# Side-chain replacements in a minibinder against a Vibrionaceae Lon N-terminal domain protein

Target, a Lon N-terminal domain-containing protein from Vibrionaceae: MNTYMPLLFQKRHVLPGGRIPLRIAPGPQMEAFKAALREGSNSFGVCMFDQDEHGHNFFQIGTRVTVEDFDISPNNGCLIVTVAGHENFTINHLEQTDEGFFCGDCQFIPPWPETEVRQDQQILAEKLKQMFSKHPELGELHHKKQFDNLSWLCQRWLELLPVPASEKQMLLTAPSCLETYDYLISIMQKTH

Starting minibinder, 63 residues: MTLEELKKELKKIEKEIAEVVLLLQRVLKQNGIKRKKKPMTKEEVEKKITKYVLKKVEKFLAQ

In silico complex, binder last:
């Protein structure tokens, strides 16, 4: 299924089943956000980018989100919106509007199948529960916590860990969470 | 950048944010999104944004 929508390139990433606060900066991002609202929609694409010594890298896999809440943060200097992630998508054609923001012709990616958490995989769920216990504000973002769904767990960990956008892009091309599970275990073993 | 230029830019930002917040409140309501917080009036939105503007001016003057 394809859709044409405004795209916001953000350093904070959200994946299907996730909820995060996003800072909407004045200028092109605010114009894109306003455009997403004008047709009675509260939906837009959140895409990844990073910045290195050669400039900005913009990535093709993003997440369609809907807005669920907002706040105005005078200390952070912008509109903070809470978004929920729904479908991943690839950008088939990227356009920059006269207002300076991006729109894309996007193709949705099939969701990772719901996958049971085996006993030898429970460490991933246990550590996430510990993270939410230590940092209640992180767990409070999620209305439902699917600790029995390996796909949900993997996506939550990809959002929390400092995983490079390029790595997330590669992992999200896989048809299931299994490659991501192996990746997460690998990096968690290196840190302890 | 001069103080005059900063003031003009901050006025533009304030207007833009207020417009978007009021639109956002309407769209969330139209889409059946329930929020715990009451909708803000234009005056309440502008008041919150004024704090952001003041912080930016203070930072500029501290340079």
């Amino acid at each position: 299924m394809n859709t044409y929508m405004p795209l916001l390139f953000q350093k904070r990433h959200v994946l299907p089943g996730g909820r995060i606060p996003l800072r909407i900066a004045p200028g092109p991002q605010m114009e894109a956000f306003k455009a997403a609202l004008r047709e009675g929609s509260n939906s837009f694409g959140v895409c990844m980018f990073d910045q290195d010594e050669h400039g900005h890298n913009f990535f093709q896999i993003g997440t369609r989100v809907t807005v669920e809440d907002f706040d105005i943060s005078p200390n952070n200097g912008c509109l903070i919106v809470t978004v929920a992630g729904h479908e991943n998508f690839t950008i088939n054609h990227l356009e920059q509007t006269d207002e300076g923001f991006f729109c894309g012709d996007c193709q949705f990616i099939p969701p990772w199948p719901e996958t049971e958490v085996r006993q030898d995989q429970q460490i991933l769920a246990e550590k996430l529960k510990q993270m939410f216990s230590k940092h209640p504000e992180l767990g409070e973002l999620h209305h439902k916590k699917q600790f029995d769904n390996l796909s949900w767990l993997c996506q939550r960990w990809l959002e929390l860990l400092p995983v490079p956008a390029s790595e997330k892009q590669m992992l999200l091309t896989a048809p299931s969470c299994l490659e991501t599970y192996d990746y997460l275990i690998s990096i968690m073993q290196k840190t302890h | 950048m001069t103080l005059e230029e900063l003031k003009k830019e901050l006025k533009k930002i304030e207007k833009e944010i207020a417009e978007v917040v009021l639109l956002l409140q309407r769209v969330l309501k139209q889409n059946g999104i329930k929020r715990k917080k009451k909708p803000m009036t234009k005056e309440e939105v502008e008041k919150k944004i004024t704090k952001y503007v003041l912080k930016k001016v203070e930072k500029f003057l501290a340079q």

The site comprised a target helix bearing M30, F33, K34 and L37, a strand running from V67 to I72, and neighbouring loops. The strand mixed hydrophobic side chains with acidic E68, D69 and D71. The binder's first helix lay across the target helix and strand, its connecting loop met the acidic residues, and its second helix reached the target loop from P74 to G77.

All structures and changes in binding described here were predicted computationally, and none was confirmed by measurement. Each mutant was compared with the working design, the best sequence up to that point, beginning with the starting minibinder.

## L28→K/I33→R

The L28→K/I33→R mutant was predicted to bind far less tightly than the working design. Binder L28 had packed against target V67 and F70, and binder I33 against target E68. The mutant could not be placed reliably on the target. Although acidic residues were close, a charge in place of the hydrophobic L28 may have been costly. The two replacements were not tested separately, and neither was kept.

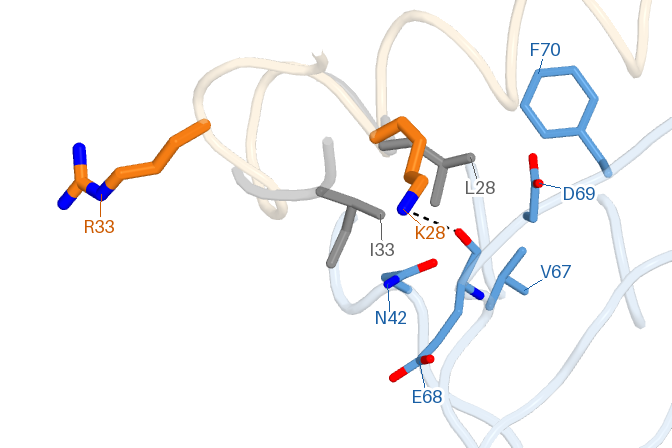
L28→K/I33→R near target V67, E68, D69 and F70, with old side chains in gray, new ones in orange and target residues in blue. Throughout, dashed lines are the polar contacts of just the one model drawn; some don't hold up in repeat predictions, and the text doesn't count them.

## I13→L/L23→I/L24→F/K51→R

With I13→L/L23→I/L24→F/K51→R applied, modelled binding weakened sharply, and no dependable bound structure emerged. Binder L24 had sat among target F33, L37, V67 and F70, where a rigid aromatic ring might not fit. Binder I13 and L23 had contacted target P26 and L37, respectively, while binder K51 only grazed target P74. Crowding at position 24 was plausible but unproven, and all four replacements were discarded.

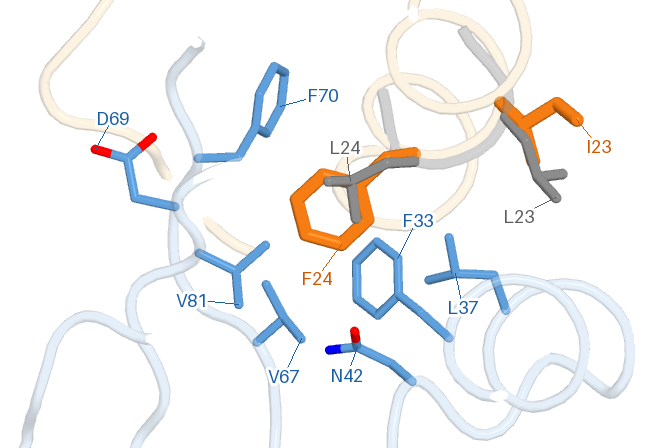
L23→I and L24→F beside target F33, L37, V67 and F70.

## V20→A

For V20→A, the prediction was tighter binding. Binder V20 had packed against target M30, F33 and K34, and alanine retained the contacts with M30 and K34. Nearby, binder E16 and I17 gained packing against target P26, and E16 formed a hydrogen bond to the backbone of target G27. Binder N31 lost its hydrogen bond to target G40, and binder M40 lost contact with target F70.

The smaller side chain probably let this part of the helix settle closer, and alanine also suits a helix better than the branched valine. This mutant became the working design.

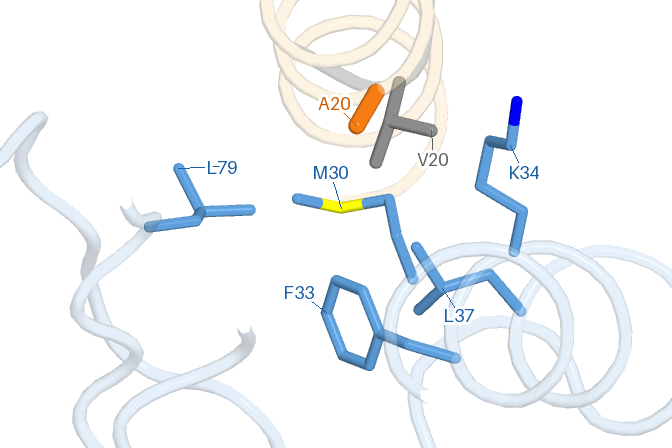
V20→A facing target M30, F33 and K34.

## E19→D/L28→F/Y52→L/K55→R

The E19→D/L28→F/Y52→L/K55→R mutant was expected to bind less tightly. Shortening binder E19 to aspartate removed its salt bridge with target K34. Binder Y52 had covered target P74 through G77, whereas leucine reached only P74 and G77. Binder position 55 remained marginal.

Phenylalanine at binder position 28 added target E68 and D69 to the existing V67 and F70 contacts. That broader packing apparently did not offset the losses, although no individual effect was isolated. The working design was unchanged.

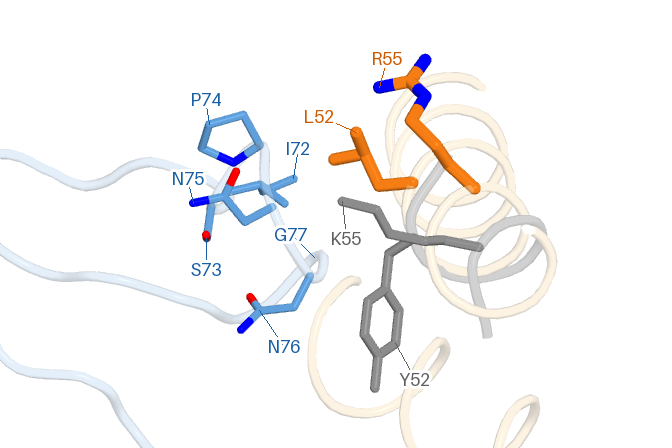
Y52→L and K55→R along the target segment from I72 to G77.

## E16→D

When E16→D was applied, predicted binding stayed about the same. Aspartate kept the packing against target M30 and the hydrogen bond to the backbone of target G27, and remained near the like charge of target E31. It gave up target P26 but formed a salt bridge with target K34, an exchange that seemed roughly even. The replacement was not adopted at this point.

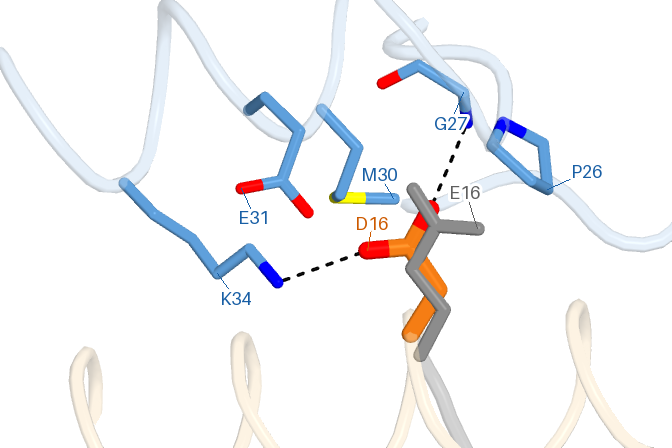
E16→D among target P26, G27, M30, E31 and K34.

## I13→M/R35→W

For I13→M/R35→W, the model indicated much looser binding. Binder R35 had formed a salt bridge with target D69, hydrogen-bonded to the backbone of target F70 and packed against that residue. Tryptophan packed against both residues but made neither polar interaction. Methionine at binder position 13 still touched target P26, although binder E16 and I17 no longer did. Loss of the arginine was the likelier cause, and both replacements were dropped.

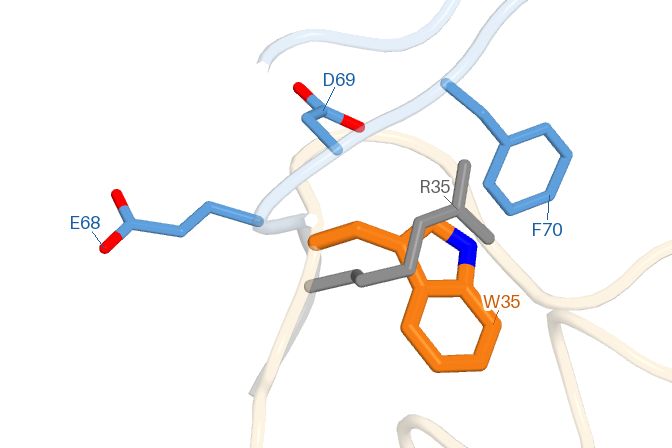
R35→W beside target E68, D69 and F70.

## R35→Q

The R35→Q mutant was predicted to bind less tightly than the working design. Glutamine hydrogen-bonded to the backbone of target E68, but the D69 salt bridge and both interactions with target F70 disappeared. This single replacement suggested that a neutral hydrogen bond could not stand in for arginine's combination of charge and reach at the acidic strand. Binder R35 was retained.

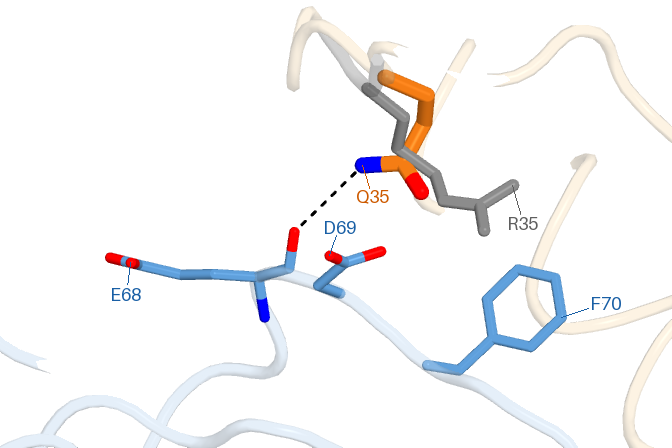
R35→Q beside target E68, D69 and F70.

## E19→P/L24→F

With E19→P/L24→F applied, computed binding weakened greatly, and the mutant had no reliable position on the target. Proline removed the side chain that paired with target K34 and, lacking a backbone amide hydrogen, probably distorted the binder helix. Phenylalanine again occupied the position facing target F33, L37 and F70. Either could have been responsible, and neither was carried forward.

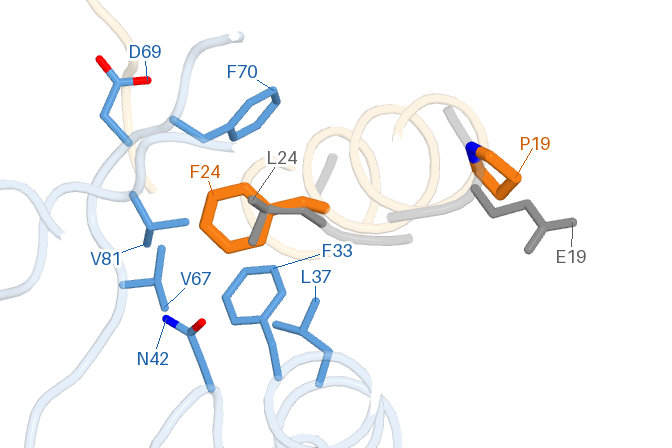
E19→P/L24→F, with target F33, L37, V67 and F70 among the residues drawn.

## E16→D/Q25→K/I33→V/K55→F

For E16→D/Q25→K/I33→V/K55→F, the prediction was much looser binding. Binder D16 paired with target K34 but had none of glutamate's contacts with target P26, G27 and M30. Binder I17 and A20 also lost packing. Binder K25 and V33 kept the contacts with target F70 and E68, respectively, and binder F55 only brushed the target loop.

Because E16→D alone had been neutral, the other replacements or their combination were implicated, but the contacts did not single one out. The mutant was set aside.

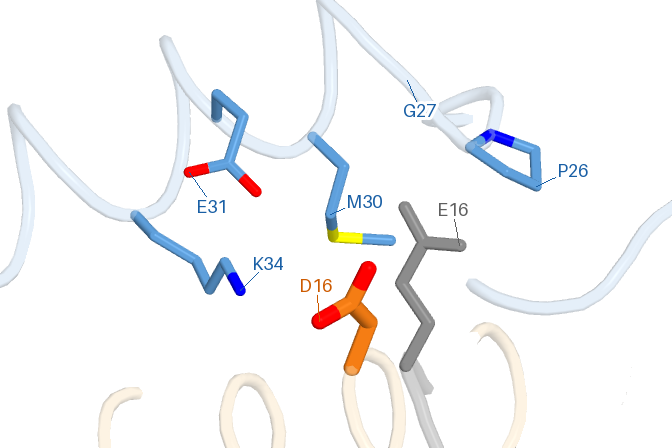
E16→D with target P26, G27, M30, E31 and K34.

## E16→H/L24→V/V27→N/I33→V

The E16→H/L24→V/V27→N/I33→V mutant was expected to bind far less tightly and yielded no trustworthy complex. Binder V27 had packed against target L37, S41 and N42, so asparagine put a polar group at the edge of the hydrophobic patch. Histidine removed the negative charge at binder position 16, and the two valines shortened side chains that had touched the target. These effects could not be separated, and the working design stood.

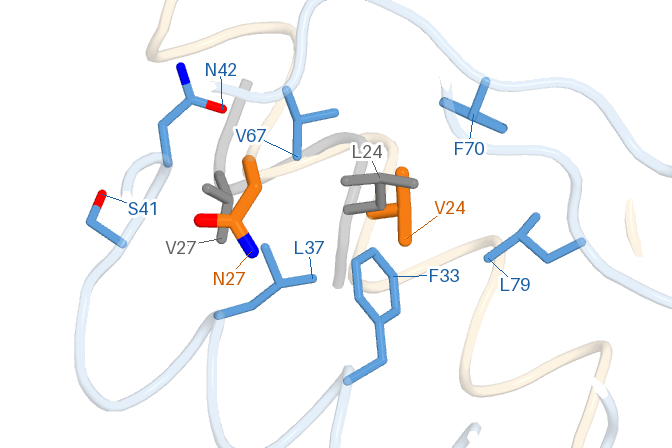
L24→V and V27→N, laid onto the earlier design's pose, near target F33, L37, S41, N42 and F70.

## Y52→F

When Y52→F was applied, modelled binding was essentially unchanged. Phenylalanine kept the packing against target P74, N76 and G77 and lost only N75. The ring therefore appeared to supply the useful contact, with little contribution from the hydroxyl. Tyrosine remained in the working design.

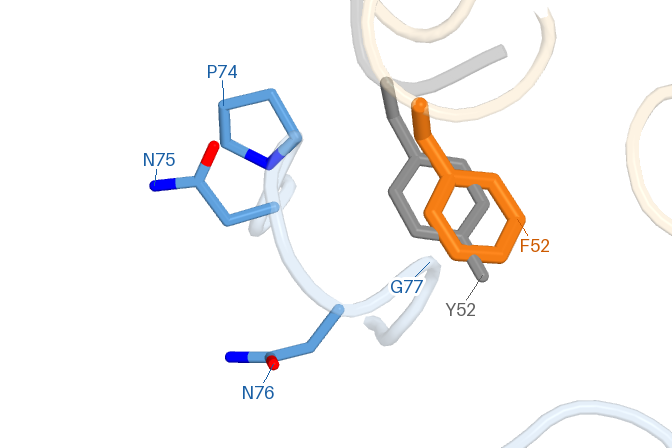
Y52→F against target P74, N75, N76 and G77.

## N31→H/E44→D

For N31→H/E44→D, the model indicated tighter binding. In the working design, binder N31 had hydrogen-bonded to target S41 and packed against target N42. Histidine kept the packing and bonded instead to the backbone of target G40. Binder position 44 made no persistent target contact with either side chain. Histidine was thus the more likely contributor, though it was not tested alone. Both replacements entered the working design.

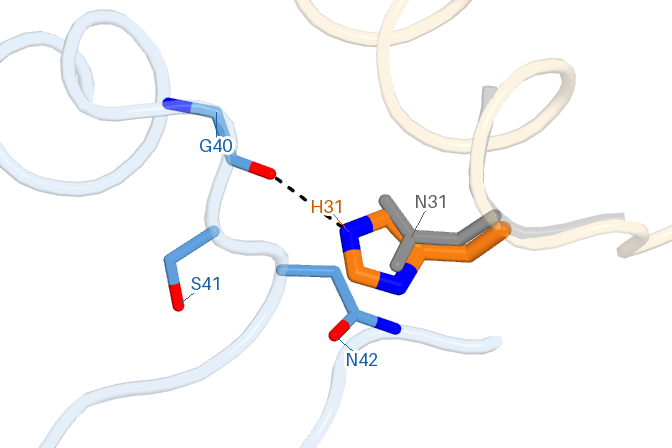
N31→H at the target loop formed by G40, S41 and N42.

## I13→R/E16→D/L24→V/Y52→F

The I13→R/E16→D/L24→V/Y52→F mutant was predicted to bind more tightly. Binder I13 had packed against target P26, whereas arginine hydrogen-bonded to the backbone of target N76 and G77. Binder D16 traded target P26 and G27 for the K34 salt bridge. Binder V24 kept target F33, L37 and F70 but lost V67, and binder A20 gained packing against target M30 and F33. Binder F52 held target N76 and G77 but lost N75 and a backbone hydrogen bond with P74.

Since E16→D and Y52→F had each been neutral, the new arginine hydrogen bonds were a plausible source of the gain, though not an isolated one. The result also showed that valine could be accommodated at position 24. All four replacements were carried forward.

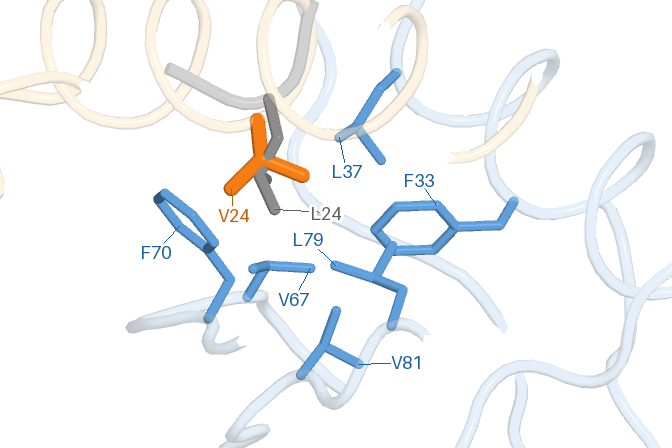
L24→V among target F33, L37, V67 and F70.

## Q25→E

With Q25→E applied, predicted binding weakened. Both side chains packed against target F70, while binder D16 lost target M30 and binder L28 regained target F70. These shifts did not clearly explain the result. An added negative charge near target D69 and D71 may have been repulsive, and glutamine was kept.

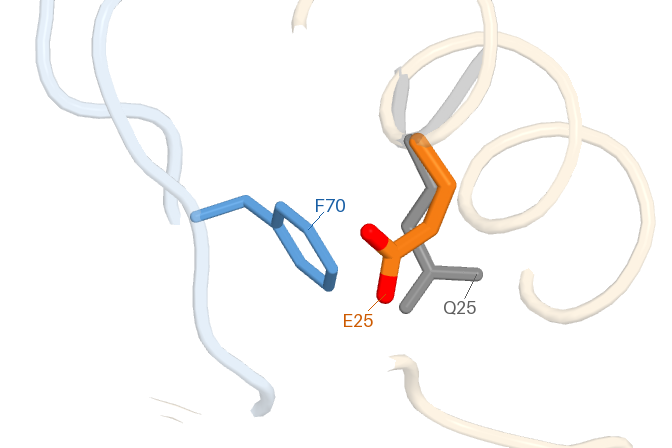
Q25→E against target F70.

## V24→L/Q30→E/T50→S/F52→Y

For V24→L/Q30→E/T50→S/F52→Y, computed binding was about equal to that of the working design. Leucine at binder position 24 recovered target V67, and tyrosine at position 52 touched target N76 and G77 as phenylalanine had. Binder E30 lost glutamine's glancing contact with target G40, and position 50 stayed away from the target. The outcome was consistent with either residue serving at positions 24 and 52. None of the replacements was adopted.

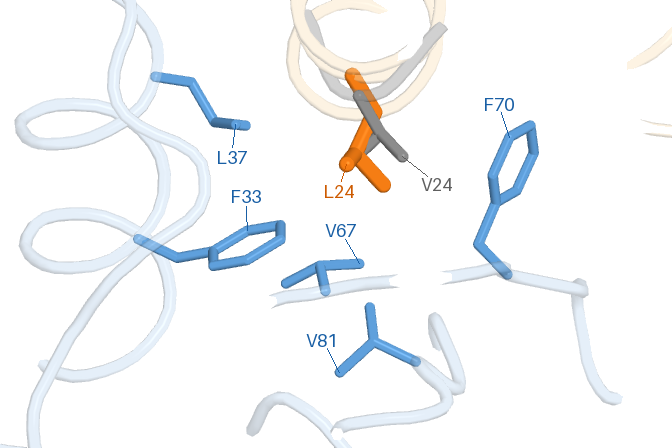
V24→L among target F33, L37, V67 and F70.

## I13→R/E16→D/V20→A/L24→V/N31→H/E44→D/Y52→F

The best design overall carried these seven replacements. It was predicted to bind far more tightly than the starting minibinder, and its interface was modelled with confidence.

Final sequence: MTLEELKKELKKREKDIAEAVLLVQRVLKQHGIKRKKKPMTKEDVEKKITKFVLKKVEKFLAQ

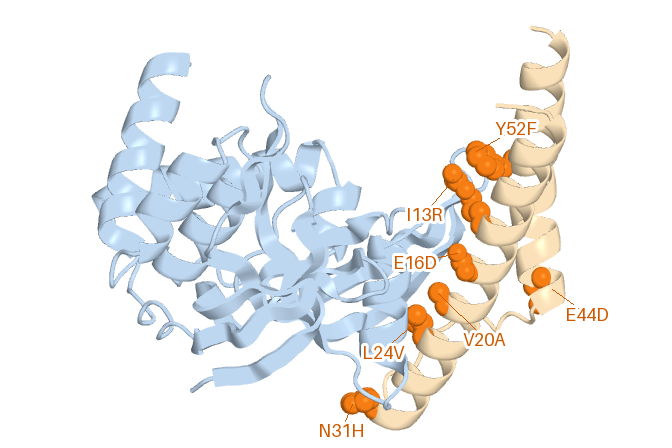
The whole final complex, with the target in pale blue, the binder in pale orange and side chains that differ from the start as orange spheres.

## Preferences of the target

The predictions favored a binder helix presenting compact hydrophobic side chains to target M30, F33, L37, V67, F70 and I72. Binder I17, A20, V21, L23, V24, V27 and L28 formed this face. Alanine outperformed valine at position 20, and position 24 accepted leucine or valine.

Around this core, the predictions favored binder R35 against target D69 and F70, and acidic binder residues at 16 and 19 toward target K34, with E19 also reaching target R38. The target's N76–G77 loop was met by binder R13 and an aromatic ring at 52, and its G40–N42 loop by binder H31. The support for R13 and H31 came only from combined replacements.

The clearest changes to avoid were loss of binder R35 and glutamate at position 25. Phenylalanine at 24, proline at 19, asparagine at 27 and lysine at 28 were also suspect, although each appeared only alongside other replacements in mutants predicted to bind far more weakly.